Scientist: A tryptophan stands out at this site, among strands rich in histidine and valine. The target is S-adenosylmethionine decarboxylase proenzyme from Alphaproteobacteria, and the binder is a 64-residue minibinder with two helices joined by a loop.

Target sequence: MKDATLFQLGIGLETGAQEEDTARGTHAPRDTDTDTDARDIFDADRDDHFIRRDGAVFAGTHLIIEVVDGHGLDDEARIQQAFRDCVDRCGATLLHIHTHKFSPQGVSGVAVLAESHISVHTWPEIGYGAFDVFMCGDAQPWRAVDVLRHAFSTADVRVKELRRGEDVVADAGIAA

Starting binder: GKFTEEDLEEFRELMEAMLILSLEFIAEARNSDNGISEEEEEEFFDELEEYREKAYELLAKYRQ

Here is the predicted structure of the unmutated complex.
Amino acid sequence: MKDATLFQLGIGLETGAQEEDTARGTHAPRDTDTDTDARDIFDADRDDHFIRRDGAVFAGTHLIIEVVDGHGLDDEARIQQAFRDCVDRCGATLLHIHTHKFSPQGVSGVAVLAESHISVHTWPEIGYGAFDVFMCGDAQPWRAVDVLRHAFSTADVRVKELRRGEDVVADAGIAA
Amino acid sequence: GKFTEEDLEEFRELMEAMLILSLEFIAEARNSDNGISEEEEEEFFDELEEYREKAYELLAKYRQ
């Protein structure tokens, strides 16, 4: 049991798997396809904030991010700045930041974004930071990973991507 | 001390509870035209503190 550490099991992550960066394989939608053009006509007023990628439609991208062997995780101001940097790099809109530094150590907080969010809970005593980044629309949440790696001075950042609402959106007949 | 598989699952459950609480707070903040009051923010972090204390006790077993 001691071999199965918190870092290996993370929140929702595969044991030991490390995906710092899911390569630049994200397809941006292109308007060169005739079928795309026809759908664009029928959906001219569509500003539904759904994500269309790899032939799928889904409501949002939820990244569960484990910062391991992190430094500065008890620094409330650094965490707030990391939130602002994530928002800027991901192309989201910041509404509010709420953080609190706990005793003896640890910070919890949220960044409330327009139709998106970031949250954090840290345990500096073991170098662990649990972040979640949820974004929809044109935002690019994977850009947050590099921000967090630099902000907390660690290469060990583990990411699990969840596509939210994919089956529900597809069942509702919303075009990819 | 020993950090059992049951301790790991409890820690995971605490983390999930804290995430849910955070999501509820985010939803309230987004739906409030006047923003979150100081009292509401304090209540949020007070509730988180209860979960964090339990997580700290579990981590104490790990850090021996």
């Amino acid at each position: 049991m001691k071999d199965a550490t918190l870092f290996q099991l993370g929140i929702g992550l595969e044991t030991g798997a490390q995906e710092e960066d899911t390569a630049r394989g994200t397809h941006a939608p292109r308007d060169t396809d005739t079928d795309t053009d026809a759908r664009d006509i029928f959906d001219a007023d569509r500003d539904d904030h759904f994500i269309r990628r790899d032939g799928a439609v889904f409501a949002g991208t939820h990244l569960i991010i484990e910062v391991v062997d992190g430094h500065g995780l008890d620094d409330e101001a650094r965490i707030q700045q990391a939130f602002r940097d994530c928002v800027d790099r991901c192309g989201a809109t910041l509404l509010h930041i709420h953080t609190h530094k706990f005793s003896p150590q640890g910070v919890s907080g949220v960044a409330v974004l327009a139709e998106s969010h970031i949250s954090v809970h840290t345990w500096p005593e073991i170098g662990y930071g649990a972040f979640d980044v949820f974004m929809c629309g044109d935002a690019q949440p994977w850009r947050a990973v590099d921000v967090l790696r630099h902000a907390f001075s660690t290469a060990d950042v583990r990411v699990k991507e969840l596509r939210r609402g994919e089956d529900v959106v597809a069942d509702a007949g919303i075009a990819a | 001390g020993k950090f059992t598989e049951e301790d790991l699952e409890e820690f995971r459950e605490l983390m999930e509870a804290m995430l849910i609480l955070s999501l509820e707070f985010i939803a309230e903040a987004r739906n409030s035209d006047n923003g979150i009051s100081e009292e509401e923010e304090e209540e949020f972090f007070d509730e988180l503190e209860e979960y964090r204390e339990k997580a700290y006790e579990l981590l104490a077993k790990y850090r021996q």

How do we judge edits to the binder?

Colleague: Each round is compared with the best design so far, the template. All structures and binding outcomes here are computer predictions, not measurements. The tryptophan is the target's Trp123.

Scientist: What does Ala29→Val do in the first helix?

Colleague: It outperforms the starting design in silico and becomes the template. Alanine touches only the target's Val112, while valine also reaches His96. The branched side chain probably fills space against these strands that a methyl group leaves empty.

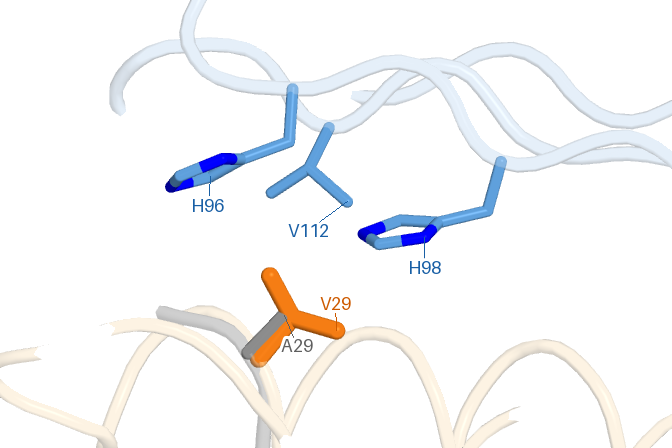
Ala29→Val near target His96, His98 and Val112, with the old side chain gray, the new one orange and target residues blue. Each close-up shows one of several predicted models, with close polar atoms joined by dashes; only those that persist from model to model count as bonds in the text.

Scientist: And Leu19→Lys, in the same helix?

Colleague: That is predicted to bind better, so it is carried forward. Leucine lies against the target's Leu13 and Asp132. Lysine gives up Leu13 but forms a salt bridge with Asp132 as the binder shifts. A positive charge plausibly suits that carboxylate better than a hydrocarbon does.

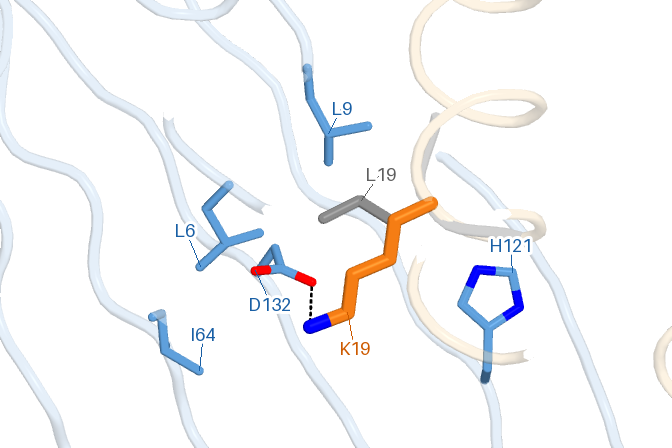
Leu19→Lys near target His121 and Asp132, with the old binder overlaid on the new pose.

Scientist: What about Arg12→Asn/Asn34→Gly/Arg52→His?

Colleague: The combination ranks higher, and all three edits enter the template. Asn12 finds the target's Phe7, and the backbone of Gly34 hydrogen-bonds to target His96, where neither predecessor has a steady partner. In the second helix, His52 gives up arginine's contacts with target Gly106 and Ser108, keeps Phe102 and the Thr122 backbone, and adds hydrogen bonding to Trp123. The pose also moves, so no single edit can take the credit.

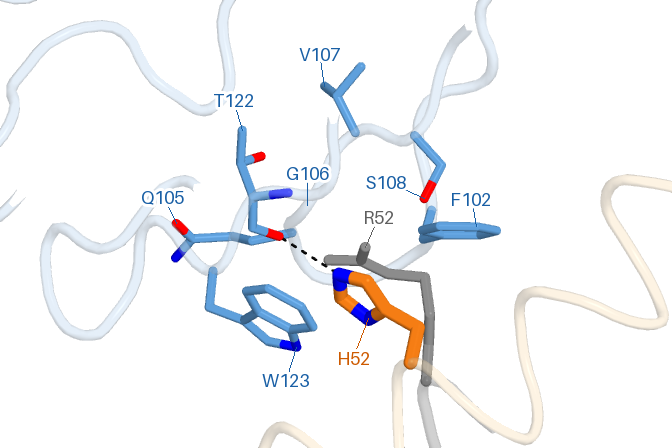
Arg52→His among target Phe102, Ser108, Thr122 and Trp123.

Scientist: How does Glu5→Pro/Glu24→Asp/Tyr62→Ala fare?

Colleague: It ranks about level, and the template stays. Binder positions 5 and 24 have no lasting contact before or after. Ala62 loses tyrosine's packing against the target's Leu9, with no apparent net cost.

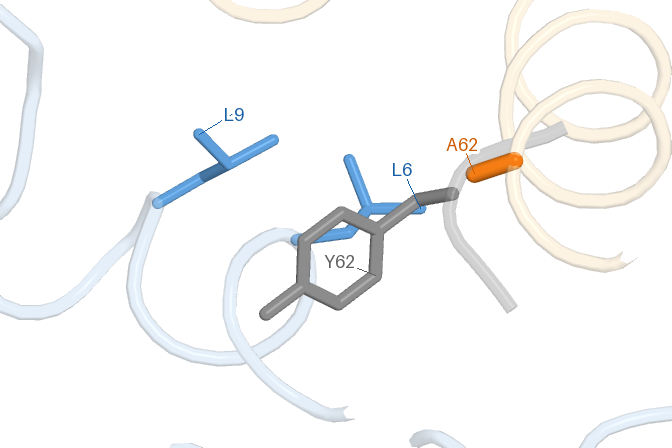
Tyr62→Ala near target Leu6 and Leu9.

Scientist: Ala60→Ile, in the second helix?

Colleague: Predicted binding is essentially unchanged, so it isn't kept. Neither side chain engages the target, leaving the extra hydrophobic bulk nothing to bury itself against at the interface.

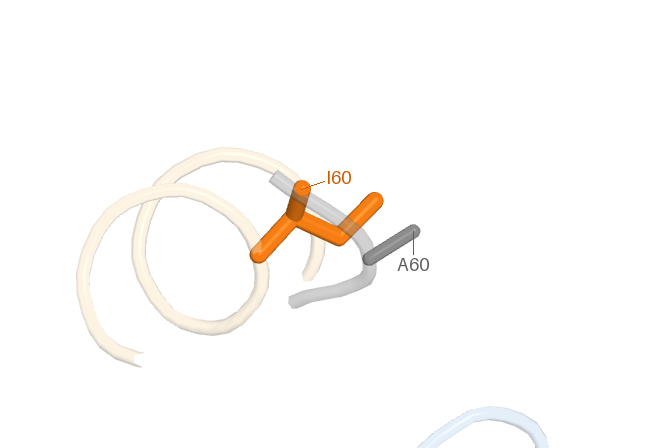
Ala60→Ile, with no target residue near enough to draw.

Scientist: And Tyr62→Ala by itself?

Colleague: It ties with the template, which keeps its tyrosine. The contact with target Leu9 disappears again, as does the one between binder Lys19 and target His62. Both look dispensable.

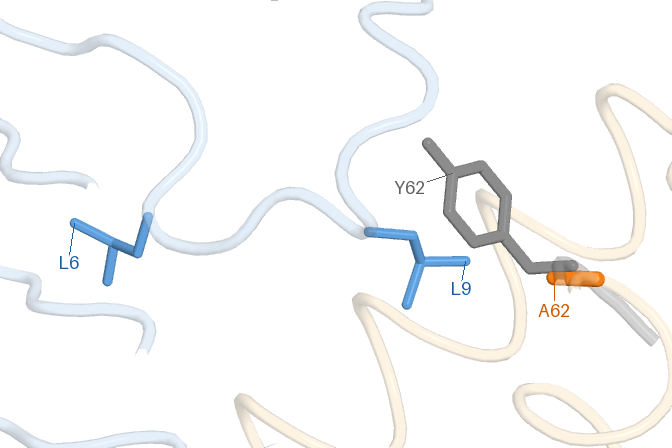
Tyr62→Ala alone, beside target Leu6 and Leu9.

Scientist: What happens with Gly34→Val in the loop?

Colleague: It underperforms in silico and is dropped. The binder shifts, and both residue 34's backbone and neighboring Asp33 lose their hydrogen bonds to the target's His96. Glycine allows backbone angles that branched valine resists, which may be what lets the loop settle there.

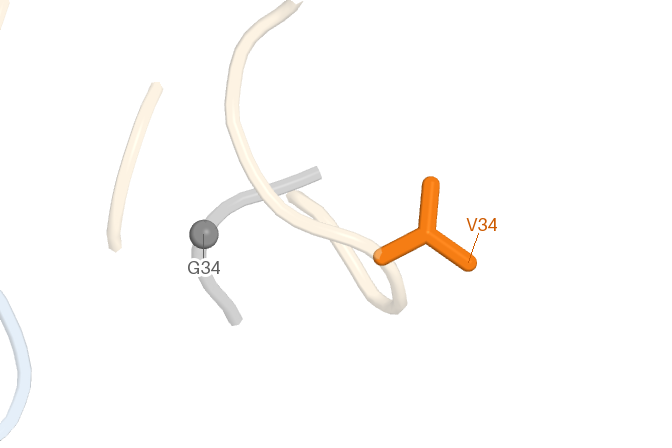
Gly34→Val, with the old binder overlaid on the new pose and no target residue close enough to show.

Scientist: Leu8→Asn/Val29→Ala/Phe45→Tyr?

Colleague: That ranks far lower, so the template stands. Leu8 only grazes the target's Phe7, and asparagine has no steady partner. Ala29 loses valine's contacts with target His96, His98 and Val112. Phe45 lies across target His98, Thr99, His100 and Ser108, whereas tyrosine keeps its packing only on His100 and hydrogen-bonds to His98 in a shifted pose. Reversing the first round's edit probably contributes, but the effects can't be separated.

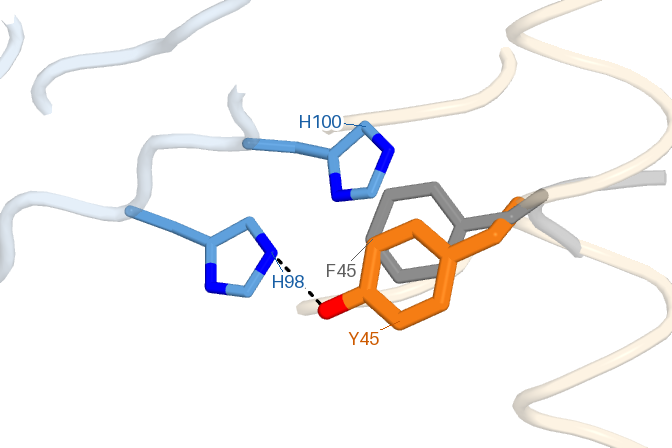
Phe45→Tyr beside target His98 and His100, with the old binder overlaid on the new pose.

Scientist: What of Glu5→Phe/His52→Ile/Tyr56→Lys?

Colleague: It is predicted to destabilize the complex greatly and is discarded. Binder position 5 still makes no steady contact. Residues 52 and 56 both leave the target's Trp123, with Ile52 landing on target His117 and Lys56 on Val112, so the binder sits quite differently. Isoleucine cannot make histidine's side-chain hydrogen bonds, a plausible cause, though not an isolated one.

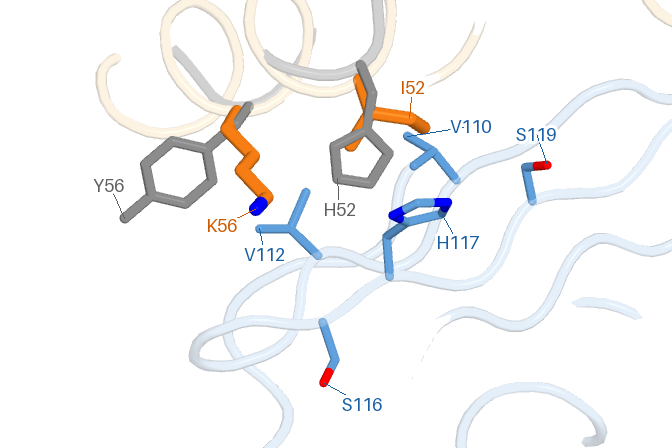
His52→Ile/Tyr56→Lys near target Val112 and His117, with the old binder overlaid on the new pose.

Scientist: Arg63→Lys, near the binder's end?

Colleague: The ranking hardly moves, and arginine stays. Lysine still rests against the target's Ile126 but lacks the hydrogen bond to its backbone, suggesting that bond adds little.

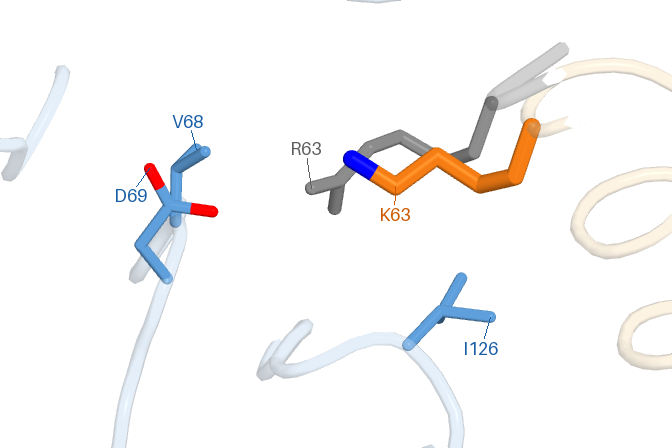
Arg63→Lys near target Val68, Asp69 and Ile126.

Scientist: How about Leu59→Pro?

Colleague: This one is predicted to bind much worse and isn't retained. Leucine nestles among the target's Leu9, Trp123, Ile126 and Tyr128, while proline keeps only Ile126 and the pose changes. Proline also lacks the amide hydrogen a helix needs, so lost packing and a distorted second helix may both contribute.

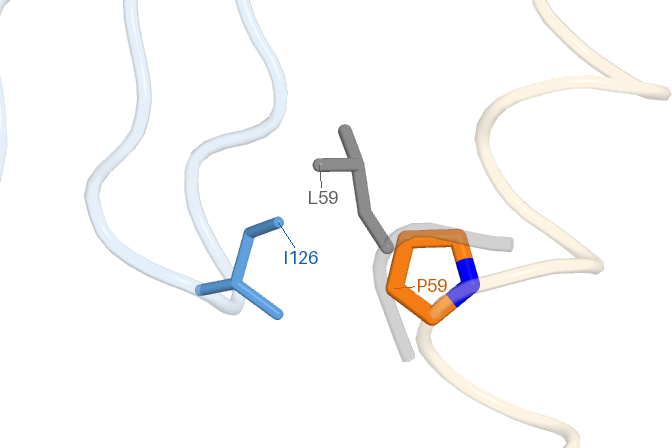
Leu59→Pro beside target Ile126, with the old binder overlaid on the new pose.

Scientist: And Phe11→Trp, back in the first helix?

Colleague: It ranks lower, so phenylalanine remains. Phe11 just brushes the target's Tyr128, whereas tryptophan packs against Ile11, Trp123 and Tyr128. Binder Lys19 loses target His62, but that also happens in level rounds. The contacts don't explain this result, and more contact need not mean a better fit.

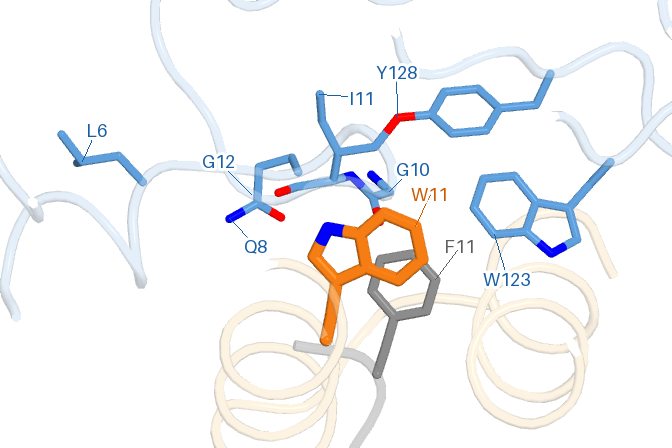
Phe11→Trp among target Ile11, Trp123 and Tyr128.

Scientist: Ser22→Pro?

Colleague: The edit underperforms in silico and is set aside. Serine lightly touches the target's Val110 and His121, and proline does much the same while also grazing Ser119. With so little changing locally, strain from a proline in mid-helix is the likelier explanation.

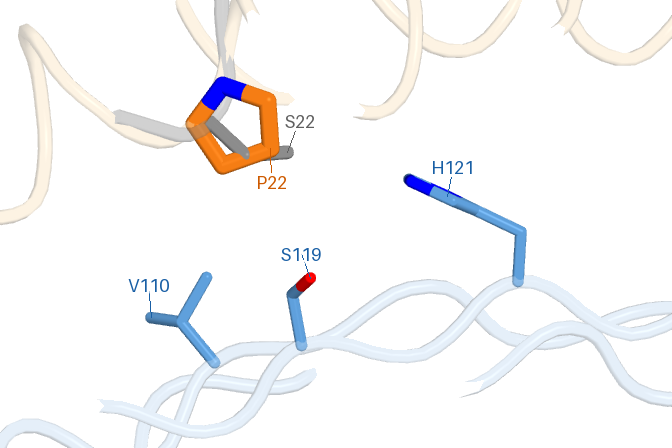
Ser22→Pro near target Val110, Ser119 and His121.

Scientist: What does Met18→Ser/Leu23→Ala/Arg30→Thr give?

Colleague: A much lower rank, and the template is unchanged. Ser18 still meets the target's His121, but Ala23 loses His117. Thr30 scarcely reaches target Val112 and lacks arginine's hydrogen bonds to the backbone of Leu113 and Ser116. Shortening these side chains together probably leaves the first helix poorly supported, and the binder shifts. The individual shares are unknown.

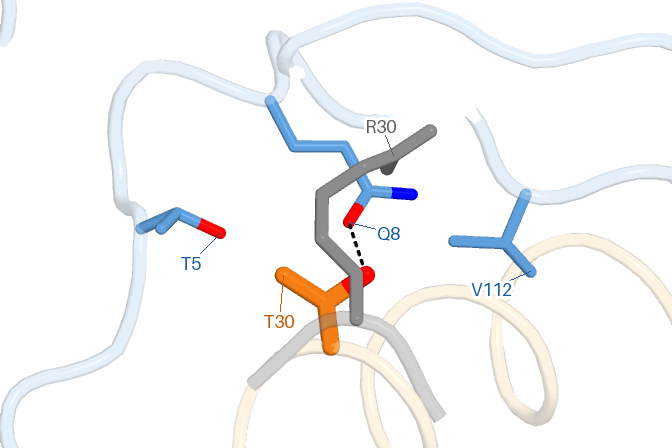
Arg30→Thr near target Val112, with the old binder overlaid on the new pose.

Scientist: And Leu23→Val?

Colleague: It performs about as well in silico, and leucine stays. Valine makes only glancing contact with the target's His117, so close packing there seems optional. Binder Asp33 also loses its hydrogen bond to target His96 without evident penalty.

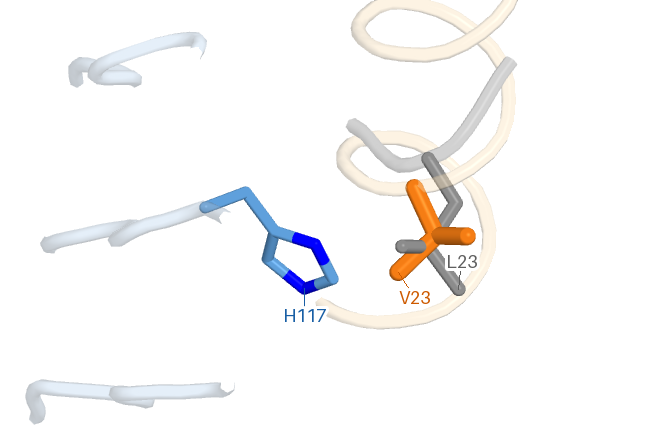
Leu23→Val beside target His117.

Scientist: What about Tyr56→Arg?

Colleague: Predicted binding stays about the same, so it isn't adopted. Arginine preserves tyrosine's packing on the target's Trp123 and Glu125, adding a salt bridge to Glu125 and a hydrogen bond to the Gln105 backbone. The cost of stripping water from those groups and ordering a flexible side chain may cancel the benefit.

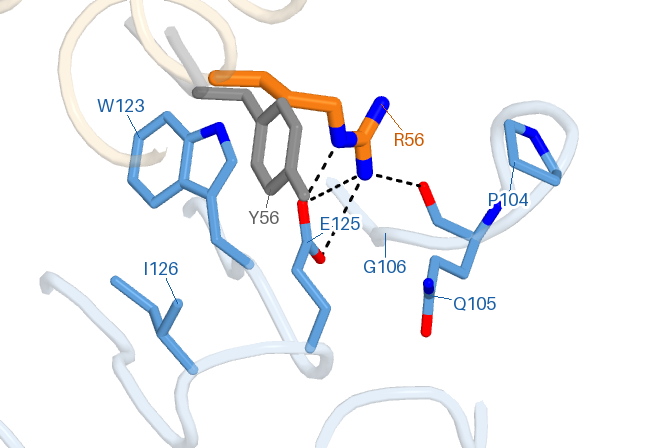
Tyr56→Arg near target Gln105, Trp123 and Glu125.

Scientist: Arg30→His/Asp33→Gly/His52→Tyr?

Colleague: The set is predicted to destabilize the complex and isn't carried forward. His30 keeps the target's Val112 and the Leu113 backbone but misses Ser116, and Gly33 loses target His96. Tyr52 still packs on target Phe102 and Trp123, but trades hydrogen bonding to Trp123 for Ser108 and the Val107 backbone. The pose moves too. Histidine may fit beside Trp123 better, though any of these edits could be responsible.

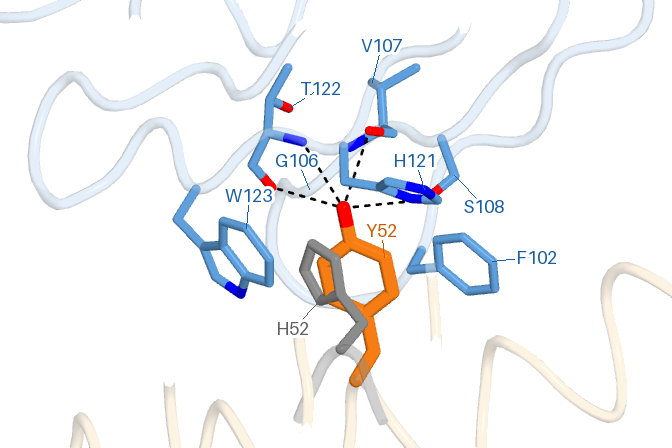
His52→Tyr among target Phe102, Val107, Ser108 and Trp123.

Scientist: How does Ala55→Ile/Tyr56→Arg/Tyr62→Ala compare?

Colleague: It ranks alongside the template without replacing it. Ile55 rests on the target's Trp123 just as alanine does. Arg56 again bonds to target Glu125 and Gln105, though without tyrosine's packing, and Ala62 leaves Leu9 and only grazes Leu6. Those two edits are neutral alone, which suggests the larger residue at 55 is simply tolerated.

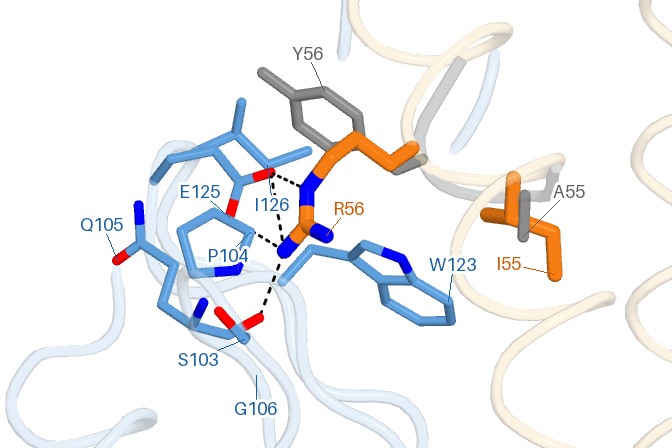
Ala55→Ile/Tyr56→Arg near target Gln105, Trp123 and Glu125.

Scientist: And Met15→Tyr?

Colleague: No clear change is predicted, so methionine stays. It packs on the target's Trp123, whereas tyrosine lies against His121 and Ala130 and hydrogen-bonds to Asp132. Binder Phe11 picks up Trp123, so this looks like an even exchange.

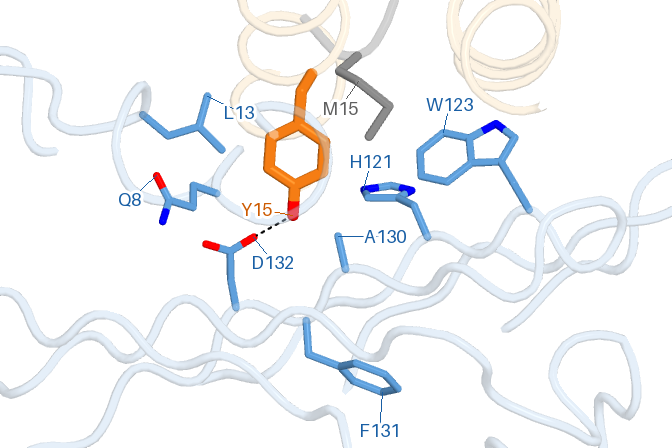
Met15→Tyr near target His121, Trp123, Ala130 and Asp132.

Scientist: Which design comes out best overall?

Colleague: The template from the third round, carrying Arg12→Asn/Leu19→Lys/Ala29→Val/Asn34→Gly/Arg52→His. It is predicted to bind far better than the start, with a confidently modelled interface.

Final binder: GKFTEEDLEEFNELMEAMKILSLEFIAEVRNSDGGISEEEEEEFFDELEEYHEKAYELLAKYRQ

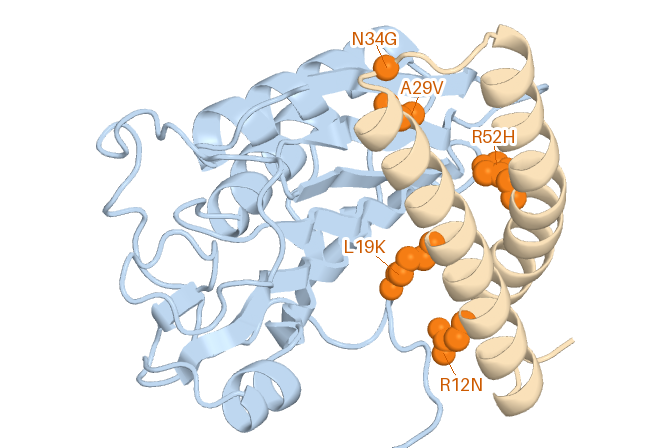
The whole final complex, with the target pale blue, the binder pale orange and side chains that differ from the start as orange spheres.

Scientist: So what does this target want from a binder?

Colleague: The predictions favor intact helices laid across its strands, with side chains matched to each patch. The clearest single-edit support is for valine at binder position 29 against target His96 and Val112, lysine at 19 paired with target Asp132, flexible glycine at 34 beside target His96, and leucine at 59 in the hydrophobic cluster around Trp123.

They also favor keeping a hydrogen-bonding histidine at 52 beside Trp123, phenylalanine at 45 across the strand from target His98 to His100, and a long arginine at 30 reaching the target's backbone, although these change only in combinations. Binder Phe25 and Ile26 cover target Val110 but are never varied.

Binder positions 15, 23, 56, 60, 62 and 63 each accept an alternative without predicted gain, even when it brings a new salt bridge or hydrogen bond. The things to avoid are proline at 22 or 59, valine at 34, tryptophan at 11, and shortening the side chains at 18, 23 and 30 together.